# Reading the interface of a minibinder against a YorD domain-containing protein

The surface this binder covers has two parts: a long helix lined with leucine, isoleucine and methionine between charged side chains, and a more polar patch on the target's N-terminal region. The target is the bacteriophage SP-beta YorD domain-containing protein from Paenibacillus larvae, and the binder is a helical protein of 91 residues.

Target sequence: MEYAIWDKKESINGVPAKKVLESNPHWVDADLILIMENGRVTRIEDIQIINANAGGNLFDENDSLEVKAQKVFEHIVKEREEQENAESHPDSPAAEQRIRDLEEALNKQKEDMDKAIMELTFALGGAKKDV

Starting binder: GRAEARRRFRRDPTARRLQALVDRTGRLPISPELSRKAKFFKRAFAEVENAAVDLALEETTETLRDLLRANKALIDLARQLARIAREHNAQ

Predicted complex (target, then binder):
């Protein structure tokens, strides 16, 4: 199992990058890791989603993209080698902490959502041009 | 139930702002590419609504992760649409 940061220009398993992005337009601005096995891409993952799903602590936001991708890949490898069953023990302290971490990740997302809404509202010809 | 959770979602101020943006972007036939992105944006909002309803009915790591993923896709599409709209206005 190997990985690379997708530059969004290289073909994926012979499919032109333009076609992949046309079918997955939400990936255009995402930081994406390619998981490769036997010379083929088997997964394309958004590193911010993998981090959030793992509880938000796989990397530091100040880490370079290269370091973030490496830390995300290490988590993916570890997760594949283990069966994650935290949800099979819903009352455990670890399961409860995971819920709280995910709730905090959602709260942080609300800030990004509000900013995106404001940006789009303004860009669509909001009447208010301050400054 | 599910119907009540969906009504609560739709009354939320953020959801109402998003619905308004879906409607506005759906009326902007500037280009086939923009029209396609607006359709993906509308679909992404529907997925956020469904994930939010699922979470409201049952809070698990799975329903939380589903909403995180749906939210990220919607945010990214909104930012793309904003960029395209700004580029068009700069003409």
């Amino acid at each position: 199992m190997e990985y690379a940061i997708w530059d969004k220009k290289e073909s994926i398993n012979g499919v032109p990058a333009k076609k992949v992005l046309e079918s997955n337009p939400h990936w255009v601005d995402a930081d994406l890791i390619l998981i490769m096995e036997n010379g083929r891409v088997t997964r394309i993952e958004d590193i911010q989603i993998i981090n959030a799903n793992a509880g938000g602590n796989l990397f530091d936001e100040n880490d370079s993209l290269e370091v973030k991708a490496q830390k995300v890949f290490e988590h993916i490898v570890k997760e594949r080698e283990e069966q994650e069953n935290a949800e099979s023990h819903p009352d455990s302290p670890a399961a409860e902490q995971r819920i709280r971490d995910l709730e905090e990740a959602l709260n942080k997302q609300k800030e990004d959502m509000d900013k995106a809404i404001m940006e789009l509202t303004f860009a669509l010809g909001g009447a208010k041009k301050d400054v | 139930g599910r119907a009540e959770a969906r009504r609560r979602f739709r009354r939320d101020p953020t959801a109402r702002r998003l619905q308004a943006l879906v409607d506005r972007t759906g009326r902007l036939p500037i280009s086939p590419e923009l029209s396609r992105k607006a359709k993906f944006f509308k679909r992404a909002f529907a997925e956020v609504e469904n994930a939010a309803v699922d979470l409201a009915l049952e809070e698990t790591t799975e329903t939380l992760r589903d909403l995180l993923r749906a939210n990220k896709a919607l945010i990214d599409l909104a930012r793309q649409l904003a960029r395209i709209a700004r580029e068009h206005n700069a003409q």

All structures and effects on binding here are computed, so treat them as plausible estimates rather than measurements. Each design is built on and compared with the incumbent, the best design so far. Residues belong to the binder unless marked as the target's.

## L64E/L77I

L64E/L77I is predicted to bind worse than the start, which remains the incumbent. In helix 4, L64 rests against target I99 and L102. Glutamate brings a charge to this greasy surface, close to target E103, a plausible source of repulsion. However, I77 also loses leucine's contacts with target P25 and H26, and the pose shifts.

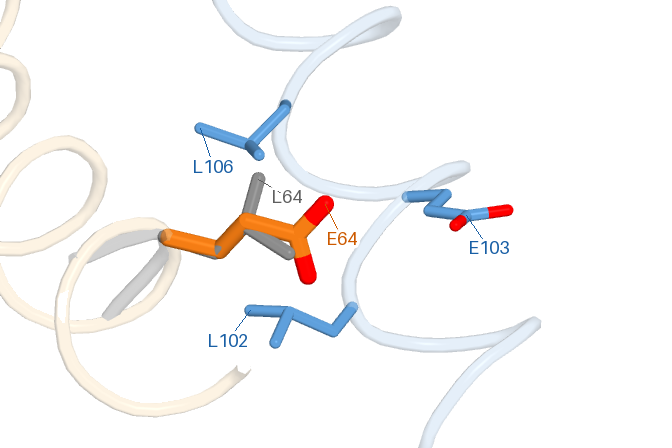
L64E near target L102, E103 and L106, with the old binder laid onto the new pose, the old side chain gray, the new one orange and target residues blue. Dashes in these pictures mark polar contacts in a single prediction; the text follows the consensus of the predictions, so the two can differ.

## L18M/L77N

L18M/L77N leaves the prediction about level and is not kept. In helix 2, M18 covers target M113 and I117 as leucine does. N77 lets go of target P25 and H26, suggesting that those contacts contribute little.

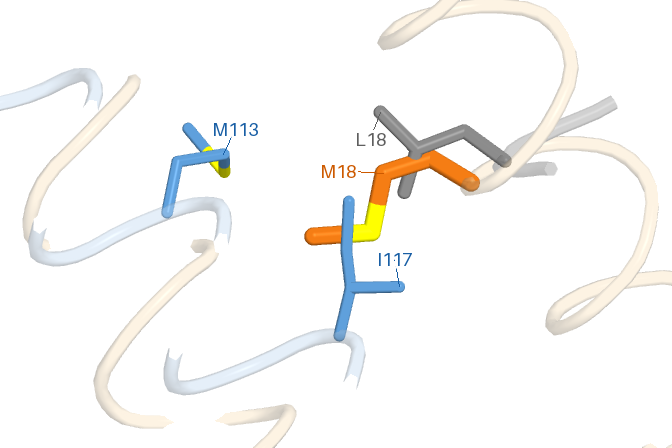
L18M beside target M113 and I117.

## R36Q/R83M

By the score, R36Q/R83M roughly ties with the incumbent, which stays. Position 36, in helix 3, has no lasting partner either way. M83, in helix 4, gives up a salt bridge to target D29 that appears dispensable.

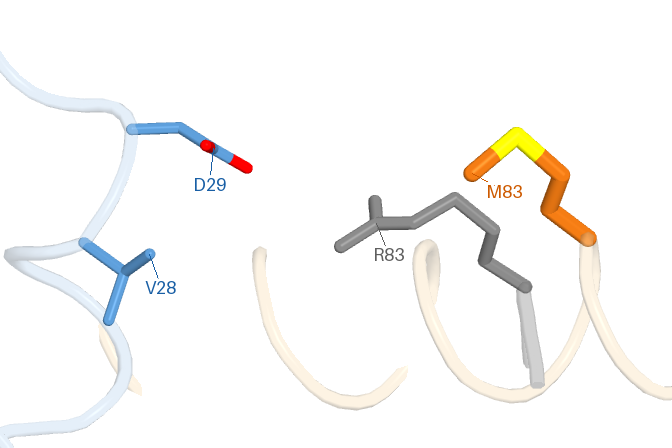
R83M with target V28 and D29.

## F41L/A82L

With F41L/A82L the modelled interface improves, making this the incumbent. In helix 3, L41 loses phenylalanine's contact with target L120, while in helix 4 the larger L82 meets target E119 and L120, as alanine does. The binder shifts: F40 moves from target P25 to Q48, and R36 pairs with target E61. Redistributing bulk may allow a better seating, though neither change is tested alone.

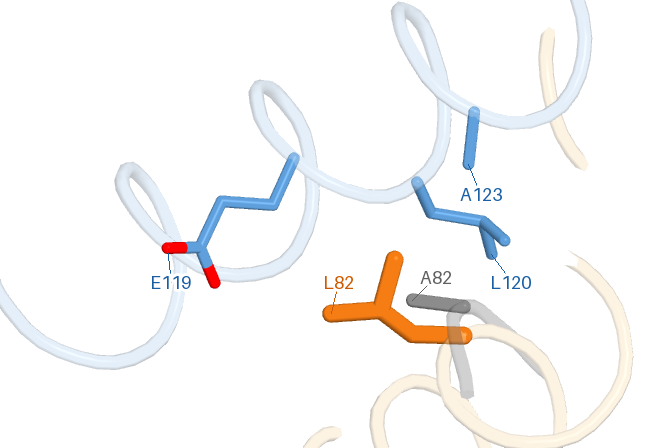
A82L against target E119, L120 and A123, with the old binder laid onto the new pose.

## T61V/L77I

T61V/L77I makes little computed difference and is set aside. At the start of helix 4, valine matches threonine's shape and keeps its contacts with target I99 and L102. Position 77 now touches target A52 with either side chain.

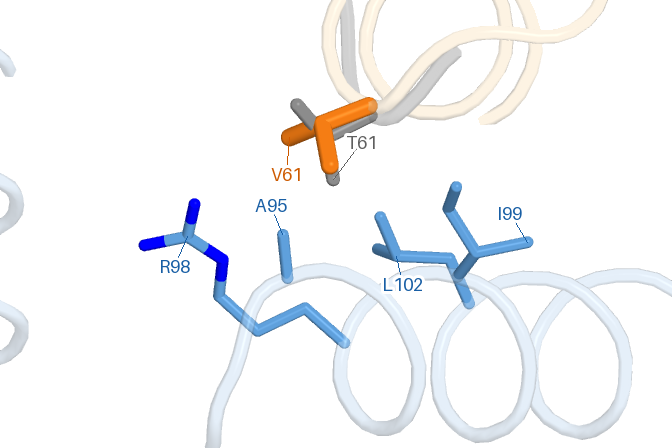
T61V among target A95, R98, I99 and L102.

## N71Q/I75R

N71Q/I75R is far less likely to bind, by the model, and is dropped. In the middle of helix 4, the longer Q71 loses asparagine's hydrogen bond to target Q109. R75 gains a salt bridge to target D112 but replaces a hydrophobic neighbor of target M113 with a charged one. Either the lost bond or the altered packing could be responsible.

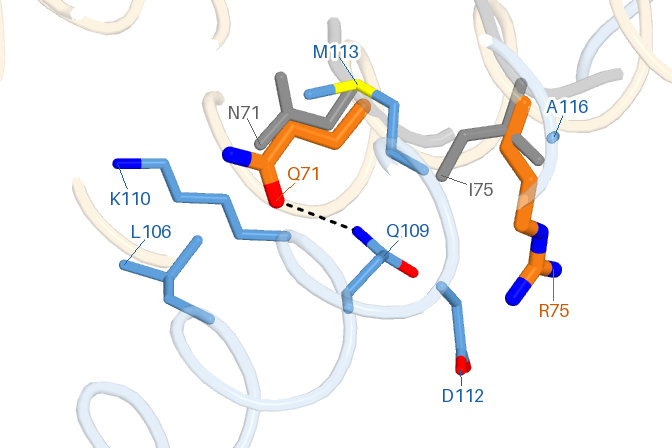
N71Q/I75R with target L106, Q109, K110, D112, M113 and A116.

## D76N/L82A

D76N/L82A is computed to be favorable and becomes the incumbent. D76, in helix 4, only grazes target A52, N53 and G55, whereas N76 hydrogen-bonds to the backbone of target A52. An amide can donate a hydrogen bond where a carboxylate cannot, which may explain the gain. Position 82 returns to alanine, still touching target E119 and L120, and its share is unresolved.

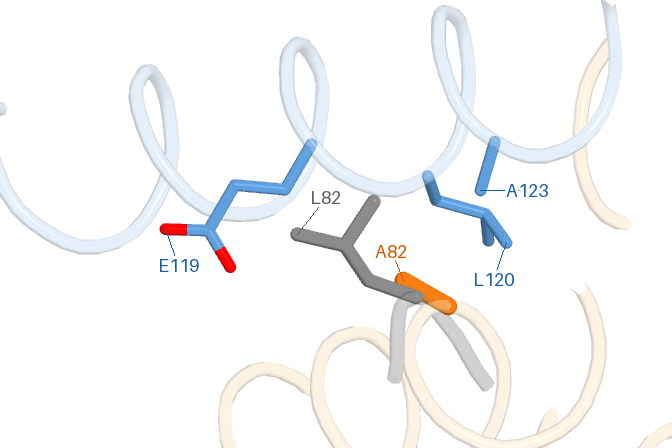
L82A beside target E119, L120 and A123.

## L34F/T61E

L34F/T61E is predicted to bind better, and both changes carry forward. In helix 3, F34 reaches target L124, where leucine has no stable contact. Binder E61 keeps touching target L102 and forms a salt bridge with target R98, despite the nearby negative charge of target E87. Added hydrophobic cover and charge pairing could each contribute.

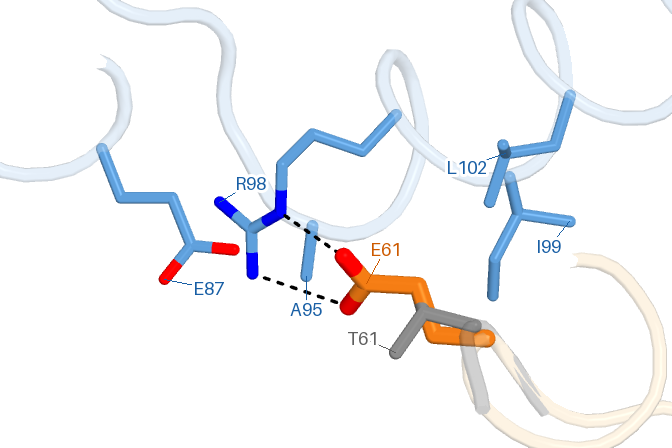
T61E with target E87, A95, R98, I99 and L102.

## R69F/K72P

The modelled interface deteriorates with R69F/K72P, so the incumbent stands. R69, in helix 4, has a salt bridge to target E79 and a backbone hydrogen bond to target N53. F69 loses both and merely brushes target M113. P72 still touches target N53, but proline lacks a backbone amide hydrogen and may distort the helix.

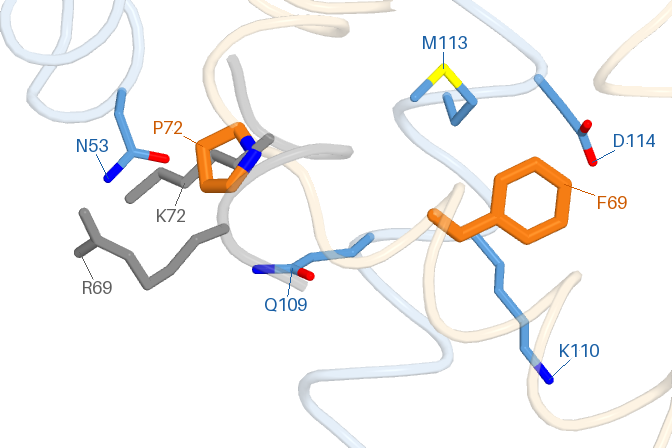
R69F/K72P with target N53, Q109, K110, M113 and D114, the old binder laid onto the new pose.

## L28M/L64M

L28M/L64M is computed to be neutral and is not adopted. Loop residue 28 stays on target L124. M64 keeps target I99 and L102 while trading target E103 for L106. Both sites seem to accept another hydrophobic side chain of similar size.

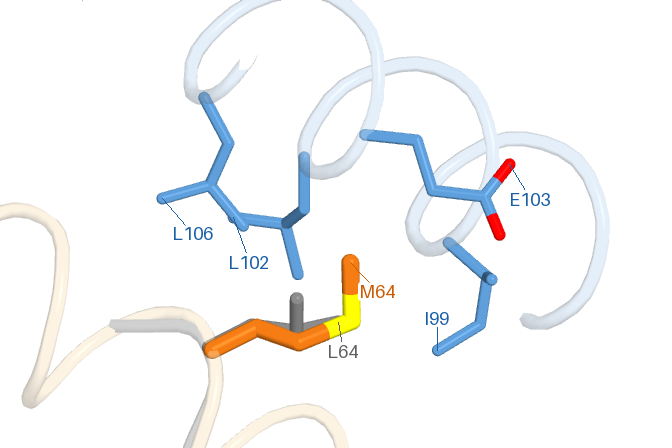
L64M among target I99, L102, E103 and L106.

## L18V/L68I

L18V/L68I is predicted to bind about as well as the incumbent, which remains. The shorter V18 keeps target I117 but loses target M113. In helix 4, I68 keeps target L102 and L106 but loses target A105. This modest trimming appears tolerated.

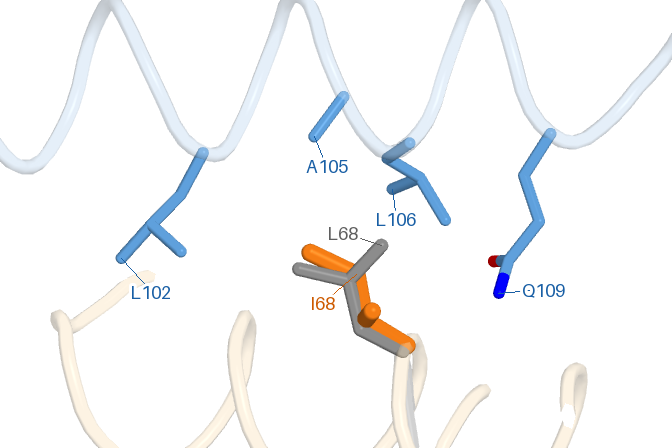
L68I against target L102, A105, L106 and Q109.

## R24E/R36E

The model sees little difference with R24E/R36E, and the pair is left behind. In helix 2, E24 exchanges a hydrogen bond to the backbone of target L124 for a salt bridge to target K128. E36 loses the bridge to target E61. These effects may cancel, or each may be small.

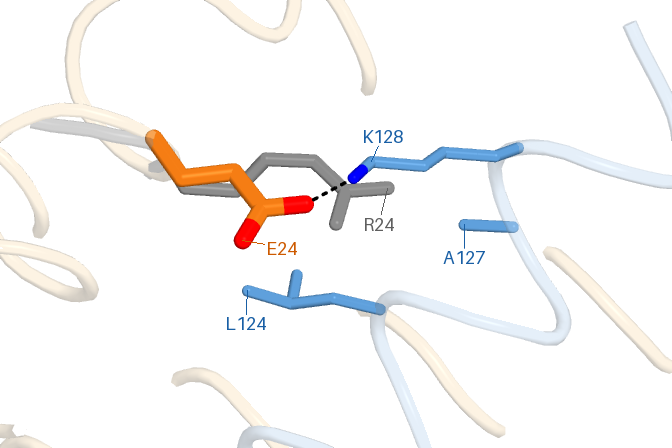
R24E near target L124, A127 and K128.

## A52S/E59P

A52S/E59P is about even by the score and is not retained. Binder position 52, in helix 3, has no regular target contact before or after. In the loop before helix 4, P59 removes a negative charge near target E103, with no evident benefit.

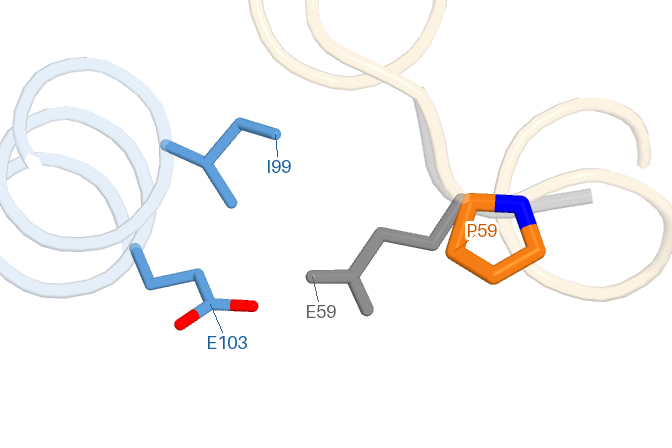
E59P with target I99 and E103.

## F40N/N50H

With F40N/N50H the modelled interface holds steady, as does the incumbent. N40 stays against target Q48 and adds a hydrogen bond to it, so an aromatic ring seems unnecessary here. Farther along helix 3, position 50 only skims the area around target N24 in either form.

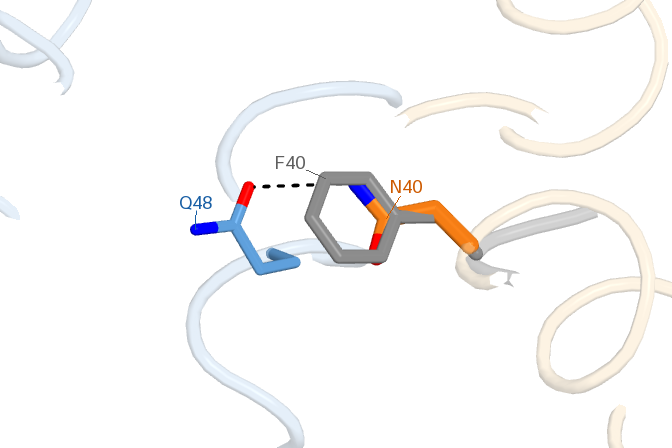
F40N beside target Q48.

## L68N/K72N

L68N/K72N is about as likely to bind as the incumbent, by the model, and does not replace it. N68 loses leucine's packing against target L102, A105 and L106, though its backbone still bonds to target Q109. N72 turns a simple contact with target N53 into hydrogen bonds to its side chain and backbone, which may compensate.

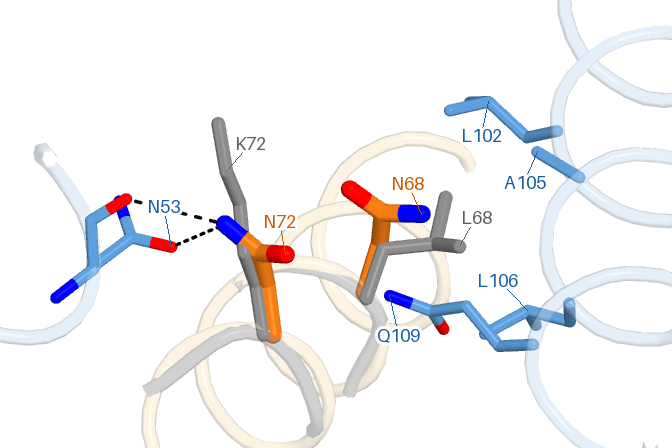
L68N/K72N with target N53, L102, A105, L106 and Q109.

## E59A/E61R

E59A/E61R hardly moves the prediction and is passed over. A59 withdraws from target E103. Binder R61 pairs with target E87 and sits near the like charge of target R98, the reverse of glutamate's situation. Between these opposite charges, either sign finds a partner.

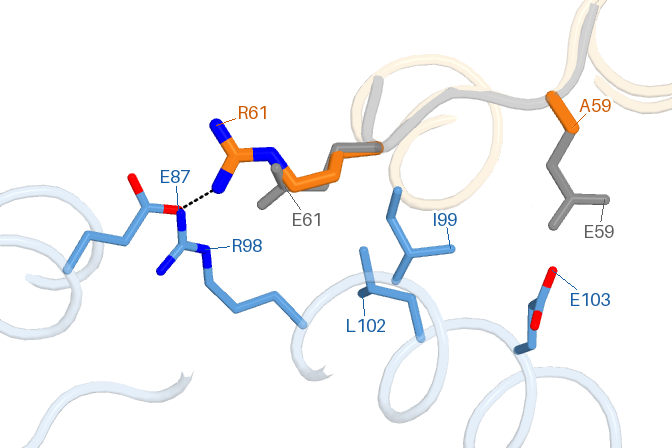
E59A/E61R with target E87, R98, I99, L102 and E103.

## R36E/L68I

Neither superior nor inferior by the score, R36E/L68I leaves the incumbent in place. The salt bridge from R36 to target E61 disappears, along with the contact between position 68 and target A105. Neither appears essential.

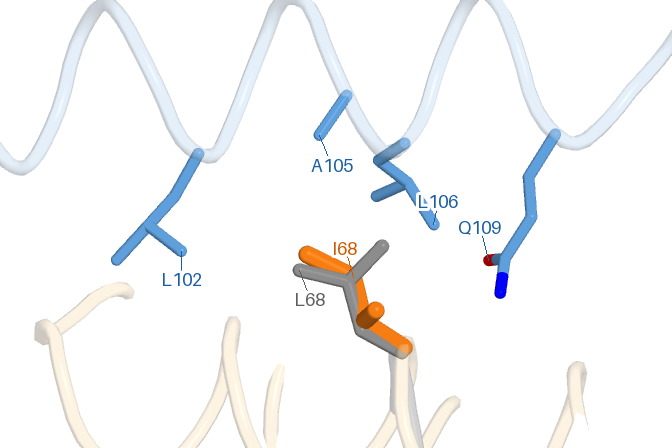
L68I beside target L102, A105, L106 and Q109.

## L18V/I75L

Predicted binding is much the same for L18V/I75L, which is not carried forward. V18 again loses target M113. L75 loses target Q109 but stays against target D112 and M113, consistent with hydrophobic character mattering more here than exact shape.

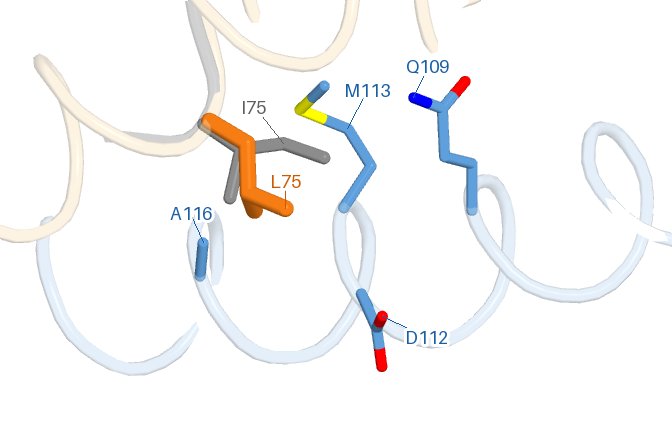
I75L among target Q109, D112, M113 and A116.

## F40D/E59R

F40D/E59R is computed to have little net effect, so the incumbent stays. D40 still touches target Q48. R59 turns a like-charge encounter with target E103 into a salt bridge, while R36 loses its bridge to target E61. Exposed charge pairs compete with water, which may limit their value.

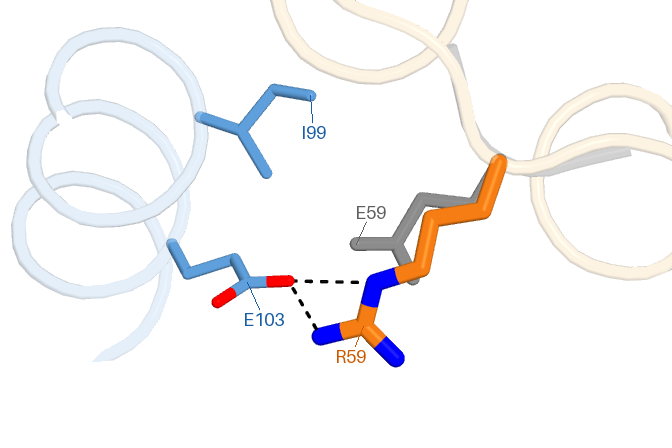
E59R near target I99 and E103.

## L34F/F41L/T61E/D76N

The best design overall carries L34F/F41L/T61E/D76N. It is predicted to bind far better than the start, and its interface is modelled with confidence.

Final binder: GRAEARRRFRRDPTARRLQALVDRTGRLPISPEFSRKAKFLKRAFAEVENAAVDLALEETEETLRDLLRANKALINLARQLARIAREHNAQ

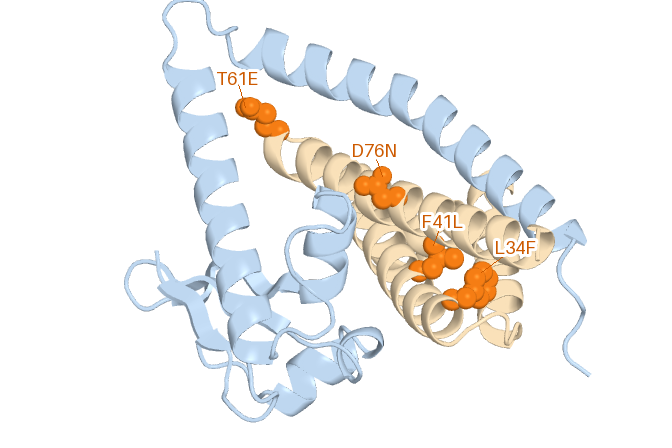
The whole final complex, with the target pale blue, the binder pale orange and the side chains of L34F/F41L/T61E/D76N as orange spheres.

## What this target wants from a binder

The predictions favor hydrophobic cover along the target's long helix. L64, L67 and L68 cover target I99, L102 and L106. L18, L74 and I75 gather around target M113, while L21, L28, F34 and L81 cover the stretch from target I117 to L124. Similar hydrophobic side chains are tolerated at 18, 28, 64, 68 and 75, and position 68 even accepts asparagine alongside K72N. With leucine at 41, alanine suffices at 82.

Among polar contacts, the favored design has asparagine at 71 for target Q109, asparagine at 76 for the backbone of target A52, and arginine at 69 for target E79. Position 61 appears to accept either charge, and positions 24, 36, 40 and 59 are permissive.

The predictions argue against a negative charge at 64, glutamine at 71 together with arginine at 75, and phenylalanine at 69 together with proline at 72. Because the changes come in pairs, individual roles remain inferences. A new salt bridge alone is no reason to expect tighter binding, so weigh it against the packing and hydrogen bonds it replaces.